The target is a DUF3291 domain-containing protein from Alphaproteobacteria, and the sequence here may be just one domain of it. Its binding site is a stretch of helices and loops where aromatic side chains lie among charged ones. The binder is a 78-residue minibinder with three helices.

Target sequence: MKLAELNVAYAAHDLDSPKMADFMDNLDRVNALAERSPGYVWRLQSDSGNATDISVPDEPNMLPNMSLWDSVGDLGNYVFNTVHARFYERRAEWFKVMKSFHFVMWYVEDGHIPTLAEAMDRLAHLDQHGSSDHAFGWDYVDQSAWRRCAVAAE

Starting binder: MDEFERREQELIKELRKIIKKMKKYKDAPNADEVFKKVFKRLGEELNKMNSPKLVSDEALGLVREILQLHKDFMESRQ

Folding the sequences together gives this model.
């Protein structure tokens, strides 16, 4: 089994706007860090090398970001130990605040590559039903998995 | 204060409460039960974030401190 993750965000401006150029540069850096992280398997991307030109049905300004990991611990290790300060510092320049669920995790069989449609169904399930074996958030992660999210001693 | 910042301040406040409780109860007879509850709470707070990428260095530092306290607790019981 592999751990799939989808997060979505709303862009504040058209991505070809000069206002979004630094966002695109920082996204490339973060994606490169993910690819070098232990347990990284795959990420959603087009020929551009990212997912910003992949359309979410009925949500033209929504930006999908989806990846596969060997475990929830490997994902957590990447998420909680990678510096994302540029995105947070410039959040109002680049993003709109979302009022609904924007992040979901689920398991897939080894070798299965999830589609965006599959991911959006999982996100909707989490939003409607809360965390379960079908679709979950961080509240569904047990303590043994949290231990694996810790920074390894160097 | 924008809405991102407001949510971030609430997150930081809750993460600090979690750290304080972990430090207070790490040697208590019911420490296992306390730590199970605080990790449930941690997960609930992290679910409220807009994106994993939209977390300040301050909040990430507190999360990493919580993870280290948990590692120390688990190792002390070996």
């Amino acid at each position: 089994m592999k751990l799939a993750e989808l997060n979505v965000a709303y862009a504040a401006h058209d991505l070809d706007s000069p206002k979004m150029a630094d966002f695109m540069d920082n996204l490339d850096r973060v994606n490169a860090l993910a690819e070098r992280s232990p347990g990284y398997v795959w990420r959603l991307q087009s020929d551009s090398g990212n997912a910003t030109d992949i359309s979410v049905p009925d949500e033209p300004n929504m930006l999908p970001n989806m990846s596969l990991w060997d475990s929830v611990g490997d994902l957590g290790n990447y998420v909680f130990n990678t510096v994302h300060a540029r995105f947070y510092e410039r959040r109002a320049e680049w993003f709109k605040v979302m009022k609904s669920f924007h992040f979901v995790m689920w398991y897939v069989e080894d070798g299965h590559i999830p589609t965006l449609a599959e991911a959006m169904d999982r996100l909707a399930h989490l939003d409607q039903h809360g965390s379960s074996d079908h679709a979950f958030g961080w509240d569904y992660v047990d303590q043994s998995a949290w231990r694996r999210c810790a920074v390894a001693a160097e | 204060m924008d809405e991102f910042e407001r949510r971030e301040q609430e997150l930081i406040k809750e993460l600090r409460k979690i750290i304080k409780k972990m430090k207070k109860y790490k040697d208590a007879p019911n420490a296992d039960e306390v730590f199970k509850k605080v990790f449930k709470r941690l997960g609930e707070e992290l679910n409220k974030m807009n994106s994993p990428k939209l977390v300040s260095d301050e909040a990430l530092g507190l999360v990493r401190e919580i993870l280290q306290l948990h590692k120390d607790f688990m190792e002390s019981r070996q």

Binder helix 1 lies against target Y88, R91 and F95 through M98. Helix 2 meets target W138, D139 and W146, the following loop reaches target F87 and H102, and helix 3 covers target F80 and parts of Q143 through A150.

All structures and binding effects here come from computer prediction, not from laboratory measurement. Each mutant alters the binder and is compared with the baseline, the best design so far, which is replaced only when a mutant ranks better.

## Mutant 1: N47D

Binder N47, in helix 2, touches target G137 and hydrogen-bonds to D139 and the backbone of W138. Does N47D favour or disfavour binding?

Result: It favours predicted binding and becomes the baseline. The aspartate rests against target G137 and W138 and hydrogen-bonds to the backbones of both W138 and D139. A carboxylate is a good partner for backbone NH groups, which probably outweighs the nearby negative charge of D139.

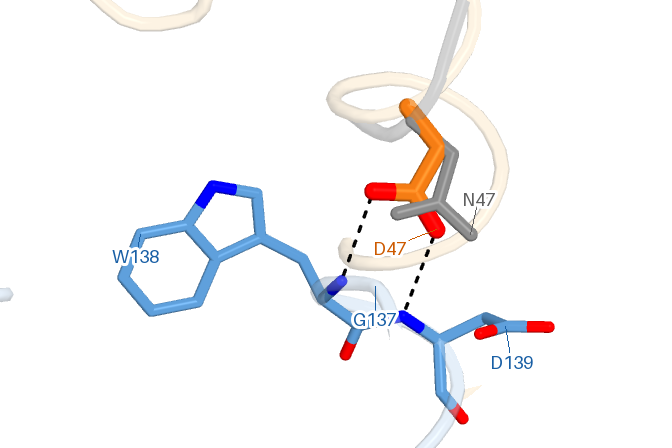
N47D, with the old side chain in gray, the new one in orange, and target G137, W138 and D139 in blue. Only one of the repeated predictions is pictured each time, with dashes for its possible hydrogen bonds; the text goes by what most predictions agree on, which may be fewer bonds.

## Mutant 2: E8K

Binder E8, in helix 1, leans on target Y88. Is the charge reversal E8K deleterious to binding?

Result: Yes, it is predicted to be deleterious, so E8 stays. The lysine finds no lasting partner and the binder shifts, with its D2 and F4 losing contact with target R91. Repulsion between the lysine and that arginine is a plausible cause.

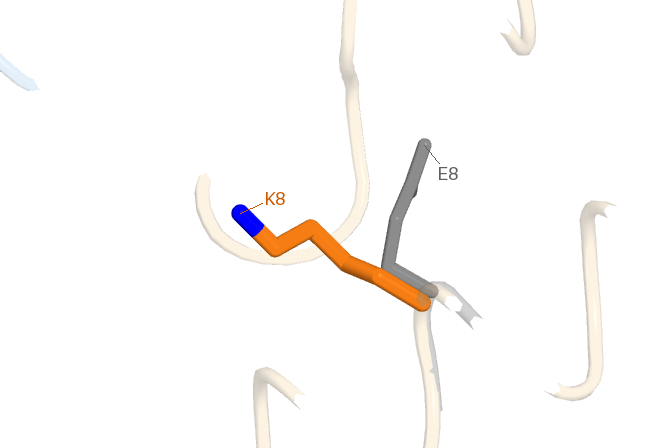
E8K, with the old binder laid onto the new pose and no target residue near enough to draw.

## Mutant 3: L42K

Binder L42, in helix 2, sits against target W146. What affinity change should we expect from L42K?

Result: A predicted decrease, and the baseline stands. The lysine only grazes W146, and binder K40 loses its hydrogen bond to the target's D139 backbone. A charged side chain is probably a poor substitute for leucine's hydrophobic cover of the ring.

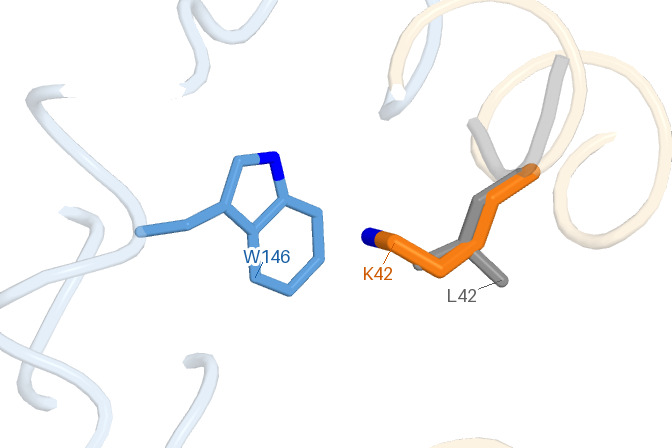
L42K beside target W146.

## Mutant 4: L54M and H70N

Binder L54, in the loop, touches target F87, Y88, R91 and F95. Binder H70, in helix 3, hydrogen-bonds to target Q143 and touches R147. Does combining L54M with H70N sacrifice binding strength?

Result: No, modelled strength is preserved, though neither mutation is kept. Methionine still meets the aromatic residues and asparagine still bonds to Q143, so each seems to do its predecessor's main job.

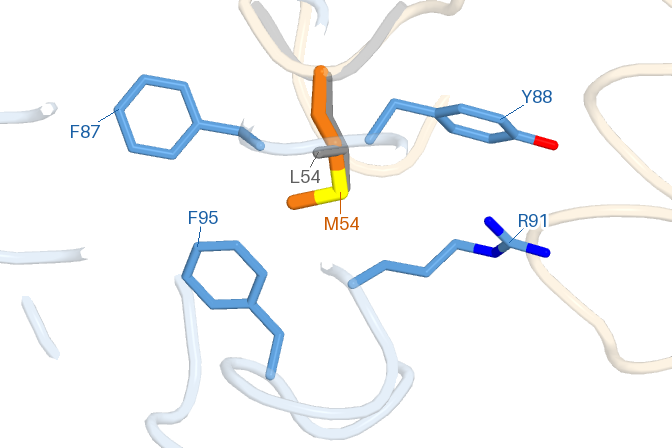
L54M among target F87, Y88, R91 and F95.

## Mutant 5: L42F

Return to binder L42 and its contact with target W146. Suppose we introduce L42F: what happens to binding?

Result: Little change is predicted, and leucine stays. Phenylalanine also lies against W146. Taken with the lysine mutant, this suggests that the position needs hydrophobic contact but gains nothing extra from a ring.

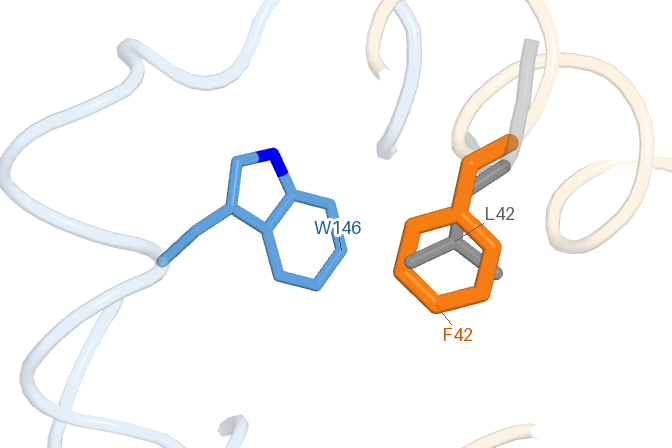
L42F next to target W146.

## Mutant 6: R7I and P52F

Binder R7, in helix 1, hydrogen-bonds to the target's M98 backbone, while binder P52, in the loop, touches target N7 and F103. Good or bad for binding: R7I with P52F?

Result: Neither, as computed, so the baseline holds. Isoleucine meets target V97, and phenylalanine finds target Y78 and H84. New packing may offset the lost contacts, but we cannot separate the two mutations' effects.

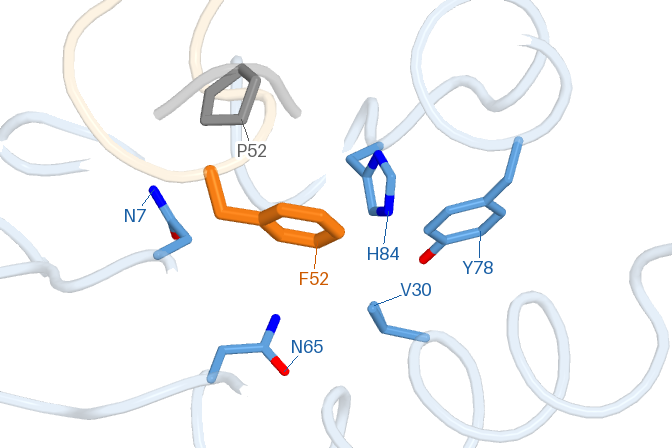
P52F with target N7, V30, N65, Y78 and H84, the old binder laid onto the new pose.

## Mutant 7: F39M

Binder F39, in helix 2, rests on target Q143 and W146. Does F39M favour or disfavour binding?

Result: It favours binding in the prediction and joins N47D in the baseline. Methionine keeps only the W146 contact, but helix 3 gains some: binder L67, H70 and K71 now reach target F80, W146 and A150, respectively. The slimmer, flexible side chain may let that helix settle closer, although binder K40 loses its salt bridge to target D139.

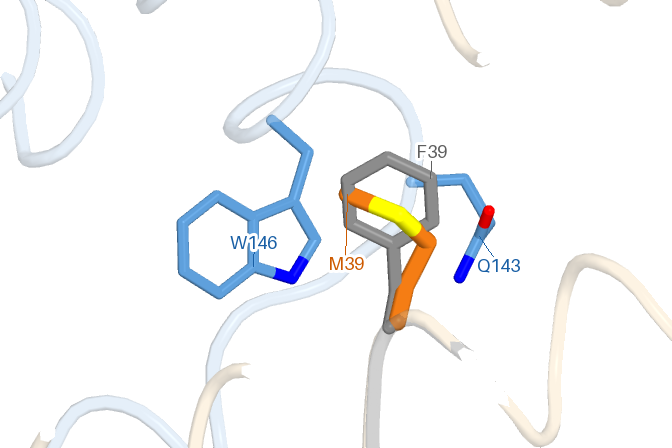
F39M with target Q143 and W146.

## Mutant 8: F4I and L46Y

Binder F4, in helix 1, touches target R91, K96 and V97. Binder L46, in helix 2, touches target F80 and W138. Is F4I together with L46Y deleterious?

Result: No, the pair is computed to be neutral and is not adopted. Isoleucine contacts target Y88 and R91, while tyrosine keeps the leucine's partners. Both apparently supply enough nonpolar surface, at least in combination.

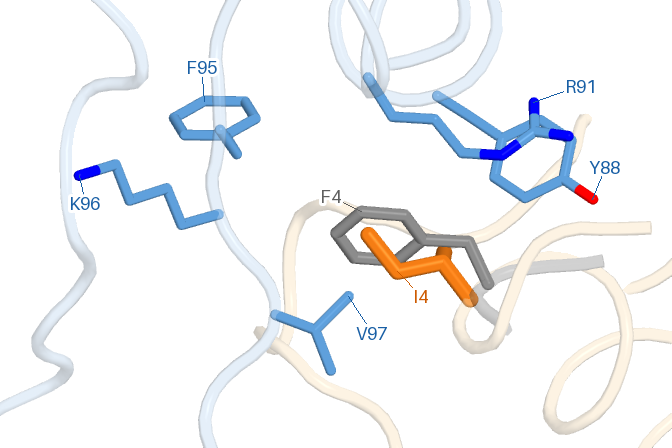
F4I with target Y88, R91, F95, K96 and V97.

## Mutant 9: D47F

Binder D47 hydrogen-bonds to the target backbone at W138 and D139. What is the expected affinity change for D47F?

Result: A large predicted decrease, so aspartate remains. The binder can no longer be placed reliably, leaving no new contacts to read. Phenylalanine's side chain cannot make those hydrogen bonds, and it may also be too bulky here.

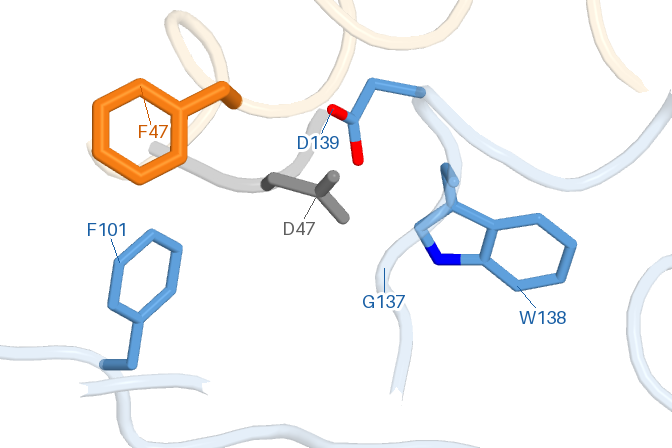
D47F with target F101, G137, W138 and D139.

## Mutant 10: E5F

In this baseline, binder E5 in helix 1 only brushes target Y88 and R91. Does E5F sacrifice binding strength?

Result: No, predicted strength is preserved, and the baseline is unchanged. The ring makes equally faint contact with both residues, so its hydrophobic surface probably goes unused.

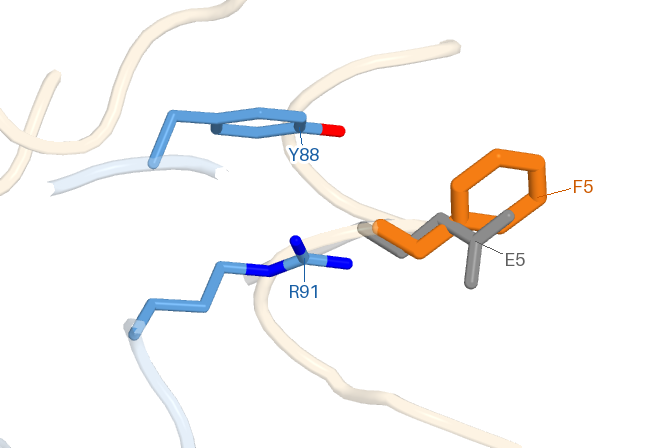
E5F near target Y88 and R91.

## Mutant 11: M39V and S56V

Binder M39 touches target W146, and binder S56, in the loop, touches target Y88. Suppose we introduce both M39V and S56V: what happens?

Result: Binding is expected to weaken, and both are dropped. Each valine keeps the old partner, but binder H70 loses target W146. A short, branched side chain at 39 might undo what methionine allowed, though the mutation at 56 could equally be responsible.

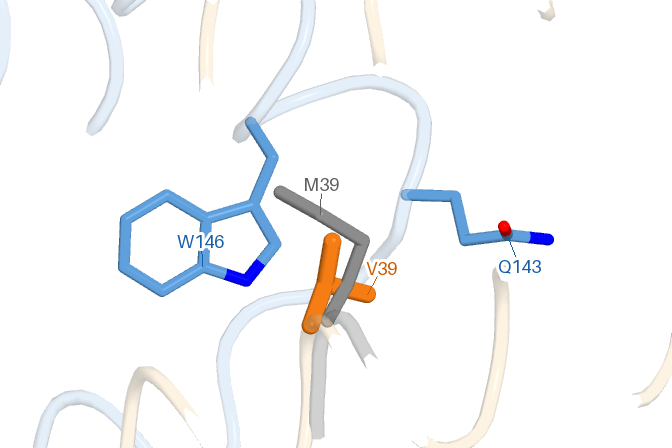
M39V beside target Q143 and W146.

## Mutant 12: H70N

Binder H70 now touches target W146 and R147 as well as hydrogen-bonding to Q143. Good or bad for binding: H70N alone?

Result: Neither good nor bad in the prediction, so histidine stays. Asparagine bonds to both the side chain and backbone of Q143, which may compensate for the lost ring packing.

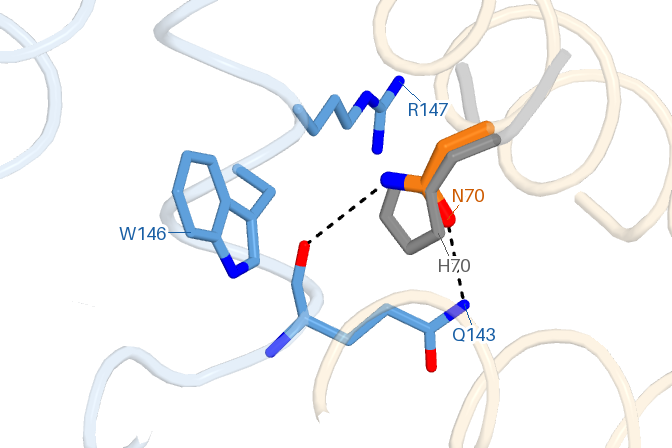
H70N with target Q143, W146 and R147.

## Mutant 13: G43R

Binder G43, in helix 2, makes only glancing contact with target W138, D139 and W146. Does G43R favour or disfavour binding?

Result: It strongly disfavours predicted binding and is discarded. No trustworthy arrangement of the complex emerges. Glycine probably lets the helix approach the target closely, leaving no room for arginine: light contact need not mean spare space.

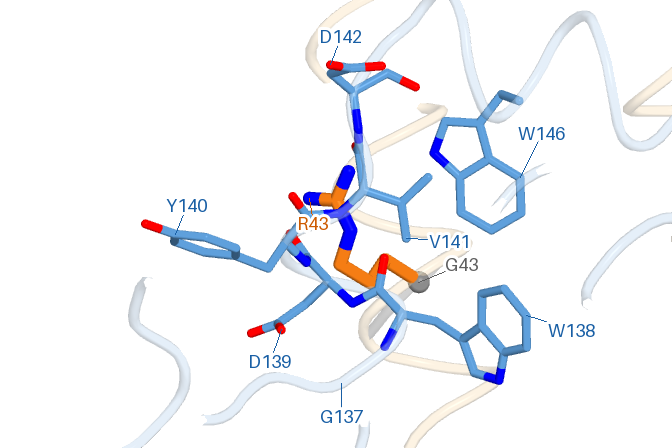
G43R laid onto the earlier design's pose, with target G137 through D142 and W146.

## Mutant 14: E44R

One step along the helix, binder E44 skims target D139. Is E44R deleterious to binding?

Result: No, it is modelled as neutral, and we keep glutamate. Opposite charges might suggest a salt bridge, but arginine hardly reaches D139 either, which probably explains the lack of gain.

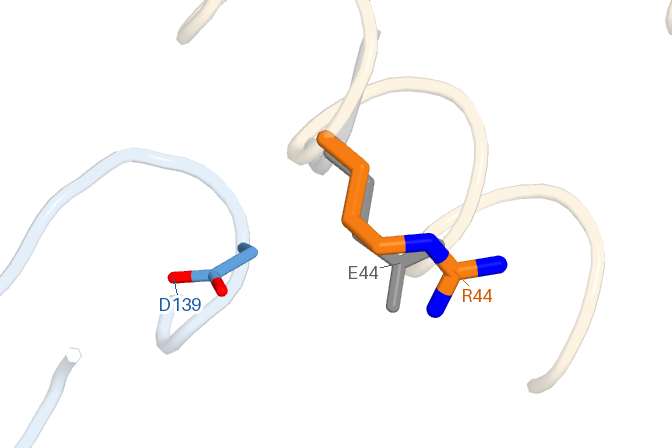
E44R near target D139.

## Mutant 15: E44Y

Stay with binder E44 and its marginal contact with target D139. What affinity change should we expect from E44Y?

Result: None to speak of is predicted, and the baseline stands. Tyrosine engages D139 just as little. With acidic, basic and aromatic residues ranking alike, this side chain seems to contribute little.

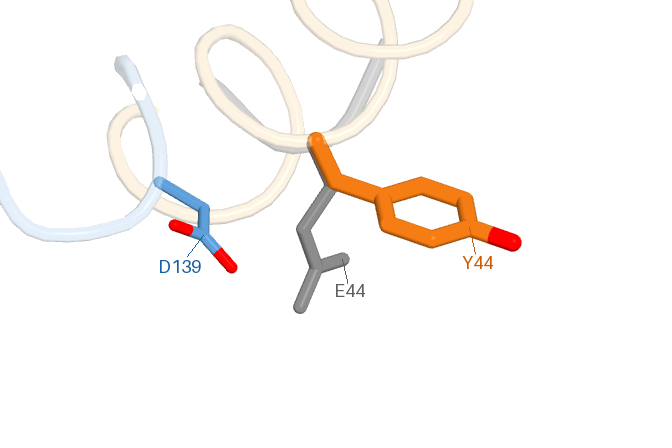
E44Y alongside target D139.

## Mutant 16: D57P

Binder D57, at the start of helix 3, touches target A85. Does D57P sacrifice binding strength?

Result: No, computed strength holds, without displacing the baseline. Proline lies against target V83 and Y88 instead. It often disrupts the middle of a helix but fits well in the first turn, which may be why it is tolerated.

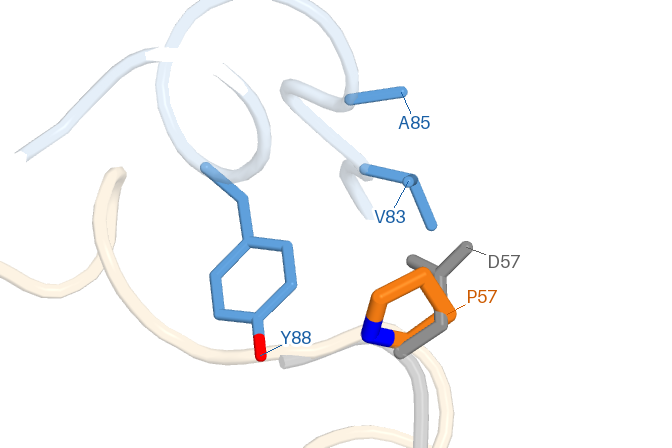
D57P with target V83, A85 and Y88.

## Mutant 17: E8D and Q78D

Binder E8 rests on target Y88, while Q78, at the binder's C terminus, scarcely meets target R147. Suppose we introduce E8D and Q78D: what happens to binding?

Result: It is predicted to improve, and both enter the baseline. Binder D8 keeps the negative charge and the Y88 contact, while binder D78 forms a salt bridge with R147. The binder's loop also gains hydrogen bonds to target M98 and H102. The salt bridge is a tempting explanation, but neither mutation is tested alone.

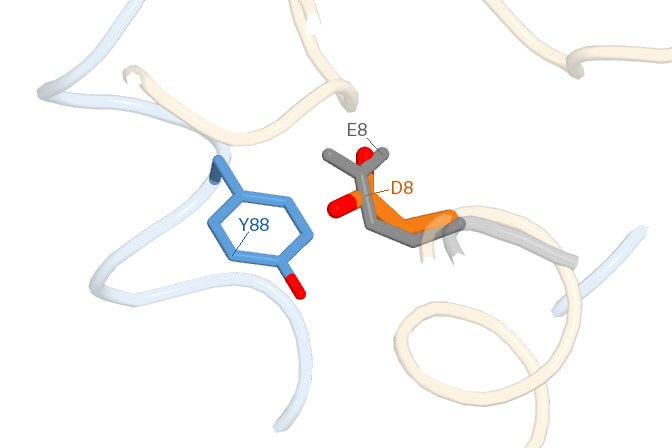
E8D beside target Y88.

## Mutant 18: V55M

Binder V55, in the loop, lightly touches target Y88. Good or bad for binding: V55M?

Result: Neither, as modelled, so valine stays. Despite its length, methionine makes no firmer contact with Y88, suggesting that this position lies at the fringe of the interface.

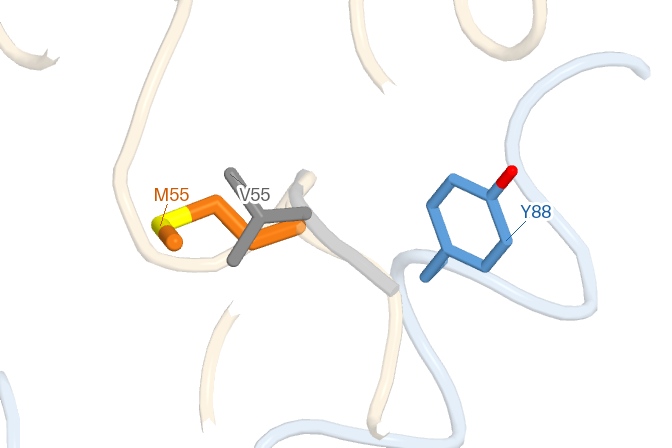
V55M near target Y88.

## Mutant 19: N50P

Binder N50, also in the loop, hydrogen-bonds to the target's M98 backbone and, through its own backbone, to target H102. Does N50P favour or disfavour binding?

Result: It is predicted to do neither, and asparagine is retained. Proline gives up those bonds and merely brushes target V8 and H102. The contacts do not explain why this costs so little.

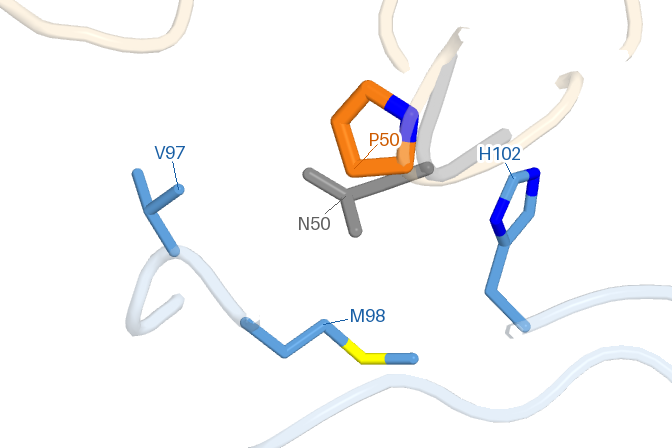
N50P with target V97, M98 and H102.

## The best design

Mutant 17 is the overall best. It carries E8D, F39M, N47D and Q78D, and its predicted binding ranks far above that of the start, with a confidently modelled interface.

Final binder: MDEFERRDQELIKELRKIIKKMKKYKDAPNADEVFKKVMKRLGEELDKMNSPKLVSDEALGLVREILQLHKDFMESRD

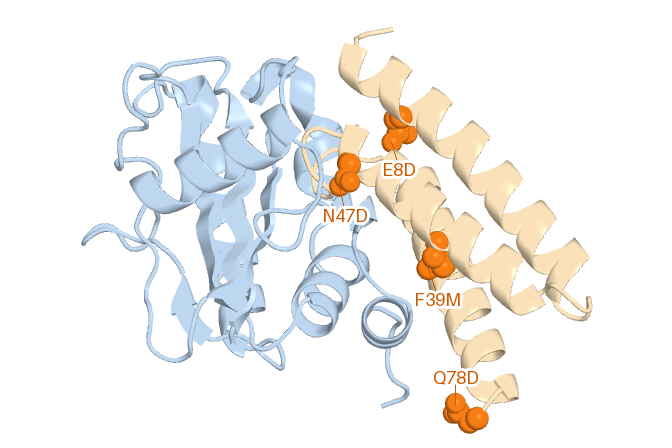
The whole final complex, with the target pale blue, the binder pale orange and the side chains that differ from the start as orange spheres.

## What does this target want from a binder?

The predictions are most sensitive along binder helix 2. They favour aspartate at 47, facing the target's W138 and D139 backbone, and glycine at 43. Against target W146, they favour methionine over phenylalanine at binder position 39 and a hydrophobic residue, leucine or phenylalanine, at 42.

Nonpolar side chains at binder positions 4, 46, 54, 60, 63 and 67 cover much of the remaining site, although the last three are not varied here. Binder position 70 accepts either histidine or asparagine as a hydrogen-bond partner for target Q143. Aspartates at binder positions 8 and 78 are favoured as a pair, the latter meeting target R147. The mutations tried at binder positions 5, 44, 50, 55 and 57 make little computed difference.

The predictions argue against lysine at binder position 8 or 42, and against valines at 39 and 56 together. Above all, they favour keeping bulky side chains, such as arginine at 43 or phenylalanine at 47, away from where helix 2 meets target W138 and D139.